Side-chain edits in a minibinder against a clan AA aspartic protease

The target is a clan AA aspartic protease from a Chloroflexota bacterium.

Target sequence: MRNPDGGLEAWVTVPIIDAYGELQLFEAIVDTGFTGWLTLPESDIRRLGLVHAGHRYSITASGNAERFEFYRAWVSWHDQLYWVEVFQSIDQPLLGMELLEGSNVALDAREGGEVIIEEVGSGLAT

Starting binder sequence: RAALRIPPVPEGPYRYYHPLPDFRGRTRYYLIVVERKGEHRYNFAFRRVPAEVALAHGLNRVERLN

Predicted starting complex, target first:
């Protein structure tokens, strides 16, 4: 998959429960520079009916303090439900390190290549 | 952008330790293991690690695993 800037991006499916209890499938870009769970654009947040939970100020990768609105959602991840924070983004949806840690990503790095994400097995040392 | 990107690495697993600030400005440290499995195929594994582990190996230094 490719963004308008020409770089290849790894997109993975993130199942999210909407306000009616229905599982909705979204795609998000694996972003190792984001320490949270998930970001979604406002239109997706509104369509899902996510619960507004407040705002936070955080230091971005650029070092600036920025205000972020956040919401809460049930996300199905590795066959379990997690109550996660969803930050509102003005750009593409991002999947962050809170969900990536403990995961393995198998990537076919070409146009139309498959991306598979799964939980690291029980043999992983801590 | 810090999206998942593939550096040009030879076959065989490599690792690097990556620091990231959290929303409170504290630094979290991650072990990222990258393995090229074929011409276009790569595996990534991600794990949060203690700061002392990451710093002992050097941040963002790509190391070959034995």
């Amino acid at each position: 998959m490719r963004n308008p800037d020409g770089g290849l991006e790894a997109w993975v499916t993130v199942p999210i429960i909407d306000a009616y209890g229905e599982l909705q499938l979204f795609e998000a870009i694996v972003d190792t520079g984001f320490t949270g769970w998930l970001t979604l654009p406002e239109s997706d947040i509104r369509r899902l009916g996510l619960v507004h939970a407040g705002h936070r100020y955080s230091i971005t990768a650029s070092g600036n303090a920025e205000r972020f609105e956040f919401y809460r959602a049930w996300v199905s991840w590795h066959d379990q439900l997690y109550w996660v924070e969803v930050f509102q983004s003005i750009d593409q949806p991002l999947l962050g390190m809170e969900l990536l840690e403990g995961s393995n990503v198998a990537l076919d790095a070409r146009e139309g290549g498959e991306v598979i994400i799964e939980e690291v097995g029980s043999g992983l040392a801590t | 952008r810090a999206a998942l990107r593939i550096p040009p690495v030879p076959e065989g697993p490599y690792r690097y330790y990556h620091p990231l600030p959290d929303f409170r400005g504290r630094t979290r440290y991650y072990l990222i293991v990258v393995e090229r499995k074929g011409e276009h195929r790569y595996n990534f594994a991600f794990r949060r690690v203690p700061a002392e582990v990451a710093l002992a190996h050097g941040l963002n230094r790509v190391e070959r695993l034995n």

All structures and outcomes here are computed predictions, untested by experiment.

The first candidate, His18Arg+Leu20Met, edits the binder's first strand, where His18 grazes target Thr32 and Leu20 rests on target Gly33 and Thr35. After these edits, the binder is predicted to bind tighter, and the candidate becomes the current lead. Arg18 hydrogen-bonds to Thr32, including its backbone, while Met20 keeps leucine's partners and adds target Thr32 and Met97. Longer, flexible side chains seem to reach this surface better. Elsewhere, binder Arg24 and Arg48 gain salt bridges to target Glu85 and Glu98, respectively.

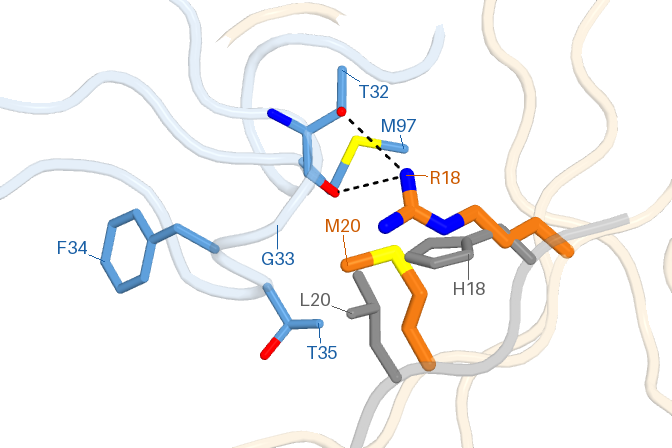
His18Arg+Leu20Met beside target Thr32, Gly33, Thr35 and Met97, with old side chains gray, new ones orange and target residues blue. Dashes in these pictures mark polar contacts in a single prediction; a bond that most other predictions lack is treated as absent in the text.

Phe46Arg+Arg48Lys alters the third strand. Phe46 lies against target Thr32, Leu100 and Val105 and pairs its backbone with Gly102 and Ser103, while Arg48 meets target Glu98 and Glu101. Predicted binding deteriorates sharply. The variant cannot be placed reliably, so its contacts are unknown, but a charge in phenylalanine's largely nonpolar site is a plausible cause.

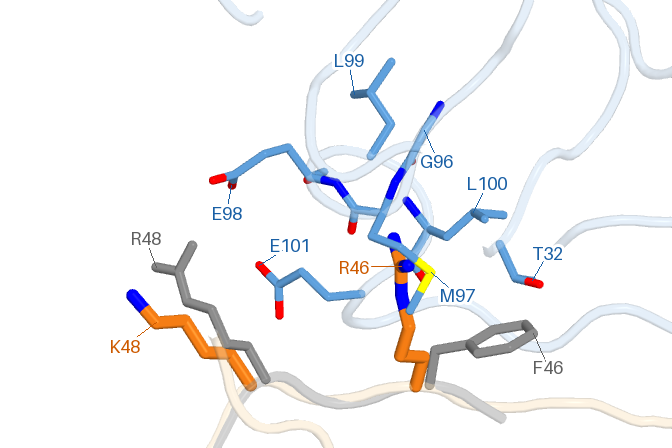
Phe46Arg+Arg48Lys laid onto the earlier design's pose, near target Thr32, Glu98, Leu100 and Glu101.

His40Trp+Arg41Ile replaces a loop histidine that touches target Arg110 and bonds backbone to backbone with Ala109, along with a third-strand arginine lying against target Asp108. In this variant, the modelled association is far weaker than in the current lead. No dependable arrangement emerges; two bulky hydrophobic residues may suit this charged stretch of the target poorly.

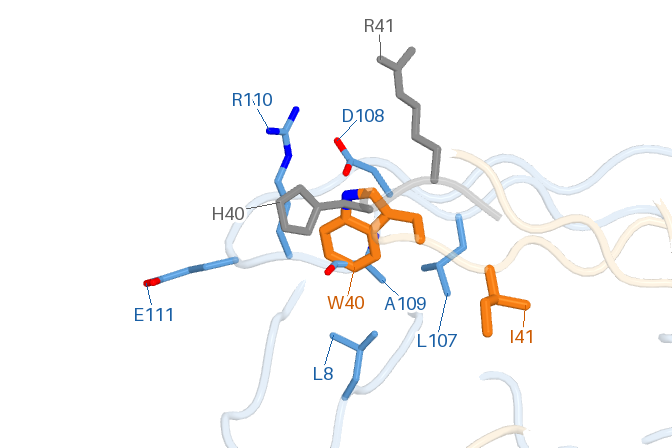
His40Trp+Arg41Ile laid onto the earlier design's pose, near target Asp108, Ala109 and Arg110.

In Arg24His+Arg47Pro, the outgoing loop residue Arg24 bridges to target Glu85 while sitting near the like-charged Arg56, and third-strand Arg47 only brushes target Glu101, Gly102 and Val120. With these edits, the predicted interaction is severely undermined, and the binder's position becomes uncertain. Proline lacks an amide hydrogen and could distort the strand that pairs with the target, although the histidine may also contribute.

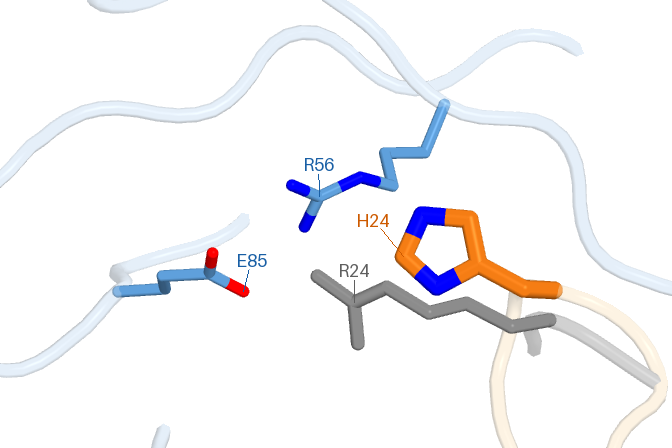
Arg24His with target Arg56 and Glu85.

Leu31Arg+Ala45Thr changes a second-strand leucine with no persistent target contact and a third-strand alanine that skims target Ser103, Asn104 and Val120. This variant's predicted affinity rises above that of the current lead, which it replaces. Arg31 hydrogen-bonds to the backbone of the target's terminal Thr126, and Thr45 to target Asn104, which also gains a bond from the backbone of binder Phe44. Threonine is plausibly useful because it favors strands and offers a hydroxyl to a polar neighbor.

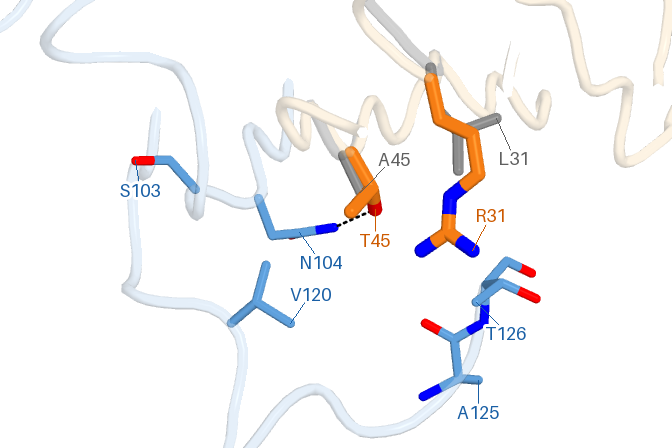
Leu31Arg+Ala45Thr with target Ser103, Asn104, Val120 and Thr126.

Leu4Gln+Arg47Tyr exchanges Leu4, which leans on target Val30 from the binder's N-terminal loop, and Arg47, with its glancing contacts around target Gly102 and Val120. Afterwards, the binder is expected to bind about as before, and the current lead stays. Gln4 holds no lasting contact, whereas Tyr47 settles against Val120. A nonpolar contact lost may be offset by one gained, or neither may matter much.

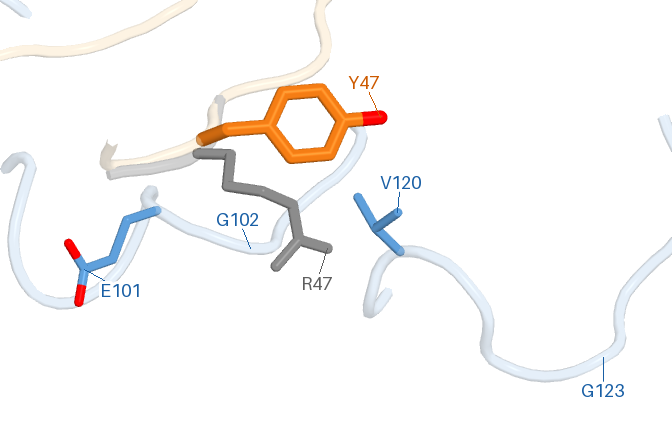
Arg47Tyr with target Glu101, Gly102, Val120 and Gly123.

Arg31Phe+Arg47Val removes the arginine bonded to target Thr126 and again replaces the lightly engaged Arg47. Computed binding remains comparable, and neither edit is kept. Phe31 has no stable partner and Val47 merely grazes target Gly102. Binder Asn43 and Phe44 lose hydrogen bonds to target Asn104 but gain packing against Ala106 and Val105, respectively. The bond to Thr126 therefore looks dispensable.

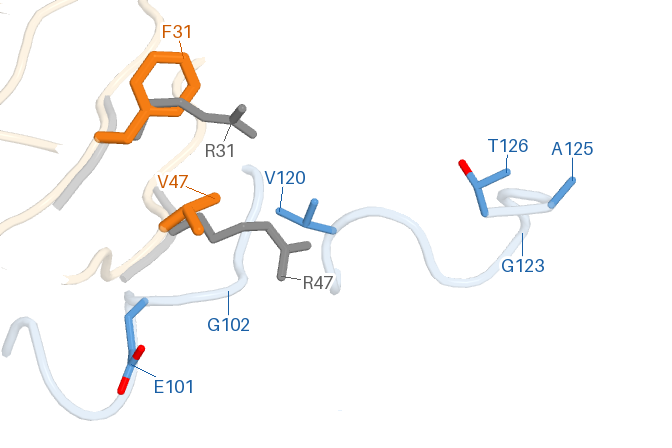
Arg31Phe+Arg47Val with target Glu101, Gly102, Val120 and Thr126.

Ala3Asn+Arg24Lys concerns two loops: Ala3 lightly touches target Val30, Asp31 and Thr32, and Arg24 pairs with target Glu85 near Arg56 and Arg72. In this variant, the association is predicted to be about as strong as in the current lead, which is retained. Asn3 hydrogen-bonds to the backbone of target Leu8 and contacts Glu9. Lys24 gives up the salt bridge and lies against Arg56. The changes may cancel, or the bridge may be worth little beside repelling charges.

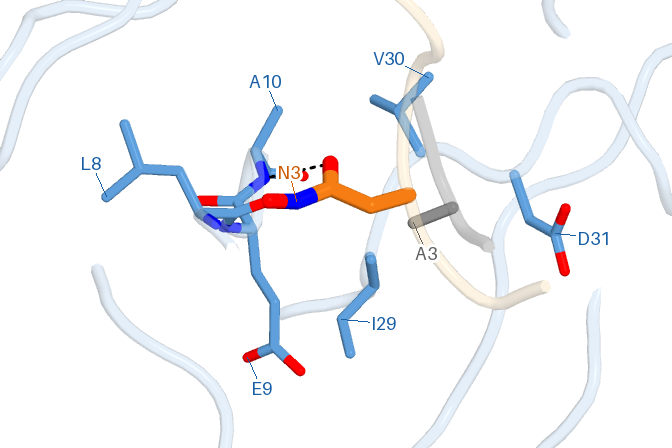
Ala3Asn with target Leu8, Glu9, Val30 and Asp31.

Tyr17Ser+Phe44Ile shrinks two strand residues. Tyr17 scarcely reaches target Thr126, while Phe44 covers target Leu107 and bonds through its backbone to Asn104 and Val105. Owing to these edits, the modelled interaction is undermined, and both are discarded. Ser17 has no regular contact, and Ile44 retains only the pairing with Val105. Isoleucine may be too short to replace the ring, although losing Tyr17 could also unsettle the binder's own sheet.

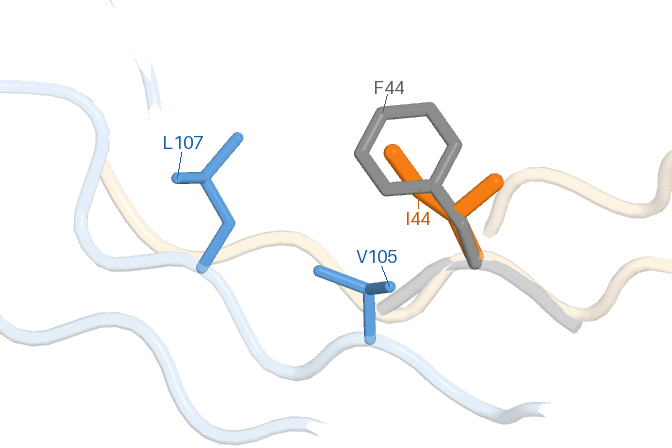
Phe44Ile with target Val105 and Leu107.

Pro21Leu+Tyr42Val replaces first-strand Pro21, whose backbone bonds to target Thr35, and third-strand Tyr42, which rests on target Ala109 and pairs with the backbone of Leu107. The variant's computed affinity exceeds that of the current lead, and both edits are carried forward. Leu21 only skims Thr35, but Val42 keeps the pairing and now nestles against Leu107. Binder Ala2 also gains backbone bonds to target Asp31 and Thr32, and binder Leu4 reaches target Val105. A compact, strand-favoring valine may let the N-terminal loop settle closer, though neither edit is tested alone.

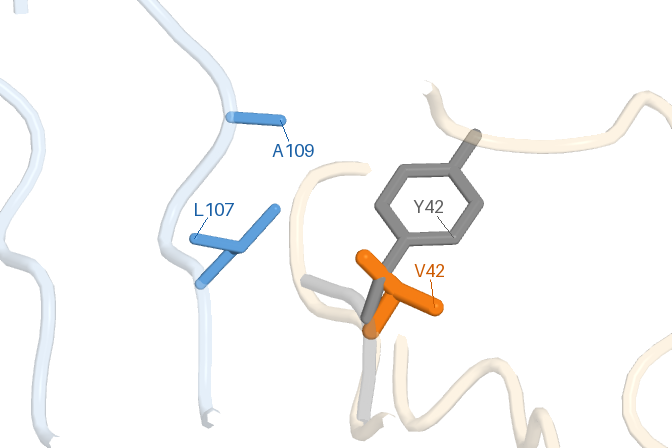
Tyr42Val with target Leu107 and Ala109.

Met20Leu+Phe23Arg reverses the earlier edit at Met20, which spans target Gly33, Thr35 and Met97, and replaces loop residue Phe23, which lies against target Arg56 and Phe87. After these edits, the binder is predicted to bind more loosely, so the current lead stands. Leu20 no longer reaches Met97, and Arg23 contacts target Phe68 and Phe87 but leaves Arg56. An aromatic ring probably suits a spot beside arginine better than another positive charge does.

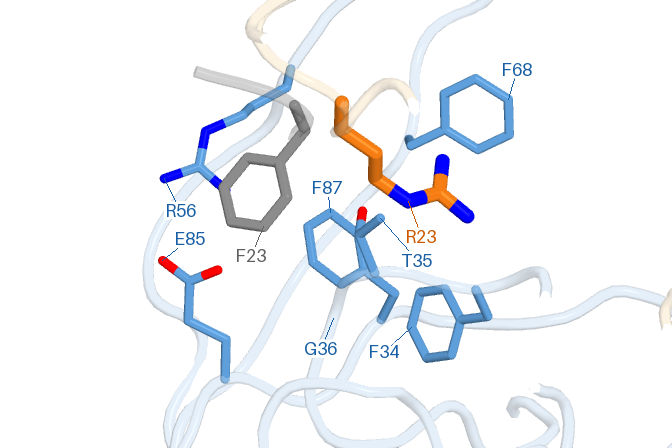
Phe23Arg with target Arg56, Phe68 and Phe87.

Ala2His+Arg41Val edits Ala2, whose backbone is tied to target Asp31 and Thr32, and Arg41, now in marginal contact with target Leu107. Predicted binding deteriorates greatly, and the pair is dropped. His2 loses those bonds and only brushes target Val30 and Asp31, while Val41 grazes Leu107 and Asp108. Binder Leu4 and Val42 also lose their nonpolar packing. Histidine may be too bulky for the loop's close approach, though this is also the second costly candidate with a branched hydrophobic residue at position 41.

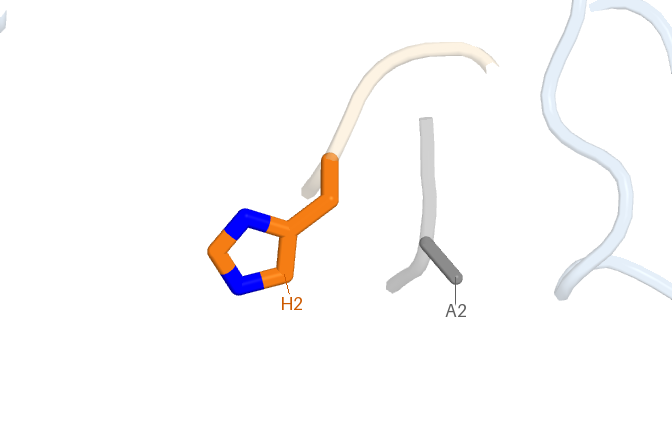
Ala2His, with the old binder laid onto the new pose and no target residue near enough to draw.

Arg24Gln+Arg47Lys revisits the arginine bridging to target Glu85 and the one skirting target Glu101, Gly102 and Val120. In this variant, the computed association is weaker than in the current lead, and it is set aside. Gln24 only grazes target Arg56, and Lys47 stays peripheral. Since the earlier Lys24 variant lost the same bridge without an overall penalty, positive charge at position 24 may matter more than the bridge itself.

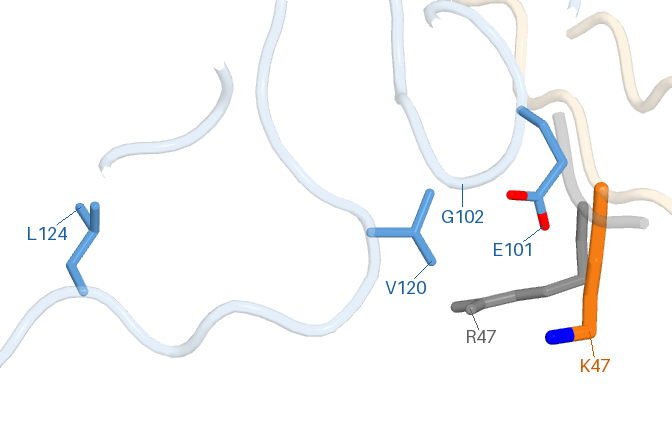
Arg47Lys with target Glu101, Gly102 and Val120.

Asp22Tyr+Tyr30Ile changes first-strand Asp22, against target Thr35, and second-strand Tyr30, against target Met97 and Glu101. With these edits, the predicted interaction is undermined, and neither is adopted. Ile30 keeps both partners, but Tyr22 hardly meets Thr35, and binder Met20 loses target Gly33 and Thr35. The larger residue at position 22 may lift the first strand from this loop.

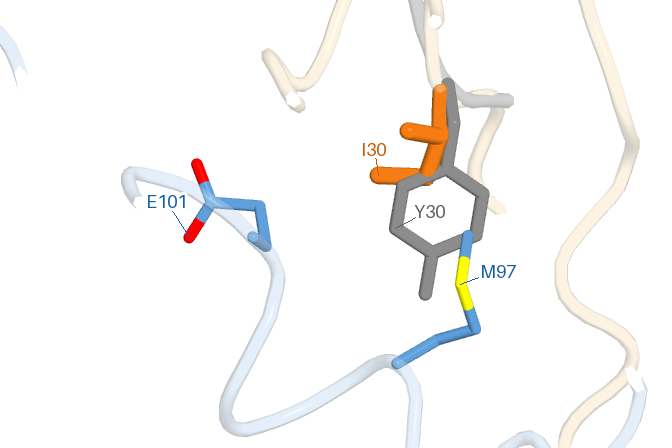
Tyr30Ile with target Met97 and Glu101.

Phe46Arg+Arg48Ile again replaces Phe46, now seated among target Thr32, Met97 and Leu100, and Arg48, which bridges to target Glu98 and touches Glu101. This variant's expected affinity sinks far below that of the current lead. As with the earlier Arg46 variant, no trustworthy complex is obtained. Charge in the nonpolar site is again suspect, but both candidates also remove Arg48.

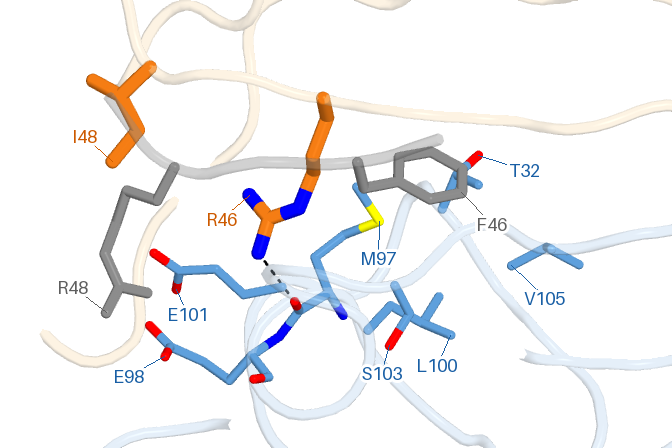
Phe46Arg+Arg48Ile with target Thr32, Met97, Glu98, Leu100 and Glu101.

Ala3Asn+Arg48Gln replaces Ala3, which just reaches target Val30, and the same Arg48 that pairs with target Glu98. After these edits, the binder is predicted to bind far more loosely, and the current lead remains. Gln48 still touches target Glu101 but cannot form the salt bridge. Asn3 makes only faint contacts, and binder Ala2 loses its bond to target Thr32. The earlier tolerance of Asn3 points toward the missing charge, although that test preceded the anchoring of Ala2.

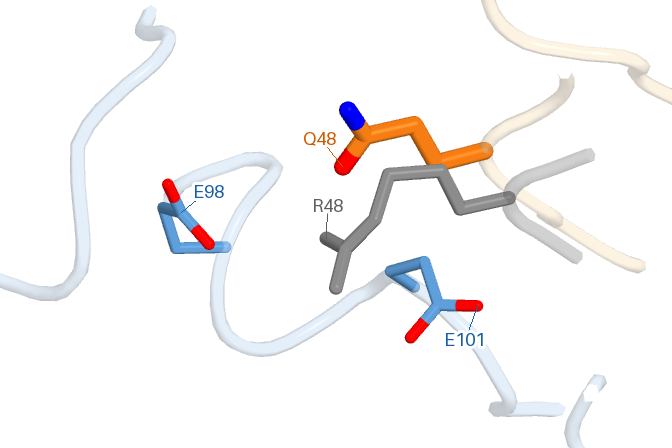
Arg48Gln with target Glu98 and Glu101.

Arg18Gln+Asp22Leu edits the first strand at Arg18, hydrogen-bonded to target Thr32, and Asp22, resting on target Thr35. Modelled binding deteriorates, and the edits are not kept. Gln18 bonds only to the backbone of Thr32, Leu22 still meets Thr35, and binder Arg48 loses its bridge to target Glu98. Glutamine probably cannot match arginine's reach and hydrogen bonding, though removing Asp22 may also cost something.

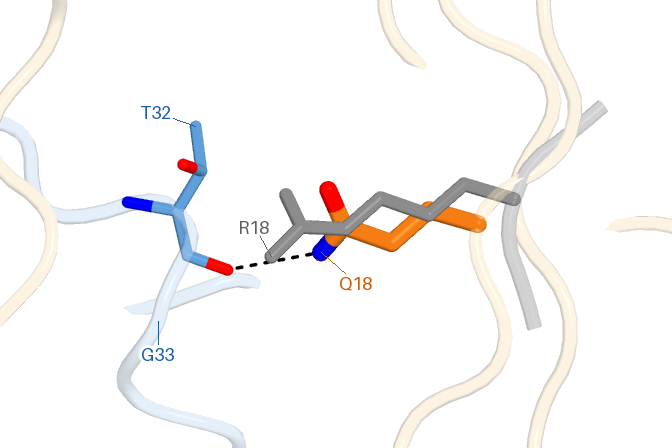
Arg18Gln with target Thr32 and Gly33.

His40Asn+Asn43Glu replaces loop residue His40, which pairs with target Ala109 and leans on Arg110, and third-strand Asn43, which contacts target Ala106. In this variant, the predicted association is weaker than in the current lead. Asn40 preserves the backbone pairing but loses Arg110, while Glu43 still meets Ala106. The histidine ring may supply useful packing, and an added negative charge may be unwelcome on this acidic target.

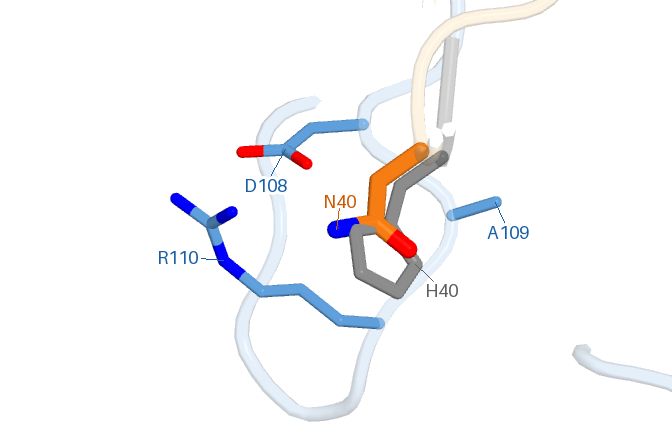
His40Asn with target Asp108, Ala109 and Arg110.

The best design overall is thus the Pro21Leu+Tyr42Val candidate, which also carries His18Arg+Leu20Met and Leu31Arg+Ala45Thr. It is predicted to bind far better than the starting binder, with a confidently modelled interface.

Final binder sequence: RAALRIPPVPEGPYRYYRPMLDFRGRTRYYRIVVERKGEHRVNFTFRRVPAEVALAHGLNRVERLN

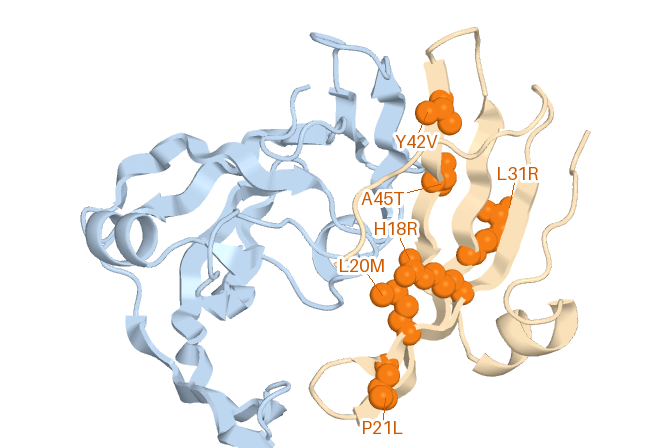
The final complex, with the target pale blue, the binder pale orange and side chains that differ from the start as orange spheres.

The predictions favor a binder whose third strand and preceding loop pair, through positions 40, 42, 44 and 46, with the target backbone from Gly102 to Ala109. Along this stretch they favor histidine at 40 beside target Arg110, a compact valine at 42 against target Leu107, aromatic rings at 44 and 46, threonine at 45 for target Asn104, and arginine at 48 for target Glu98. Around the target's Asp31 to Thr35 loop, they favor a small residue at binder position 2, a long hydrogen-bond donor at 18, methionine at 20 and aspartate at 22. Nearby, the preference is for phenylalanine at 23, against target Arg56 and Phe87, and a positive residue at 24, near target Glu85. Binder positions 31 and 47 appear more forgiving.

The predictions disfavor charge at binder position 46, proline at 47, branched hydrophobic residues at 41, bulk at 2 and any tested replacement of Arg48. Because every candidate combines two edits, each single-position preference remains an inference.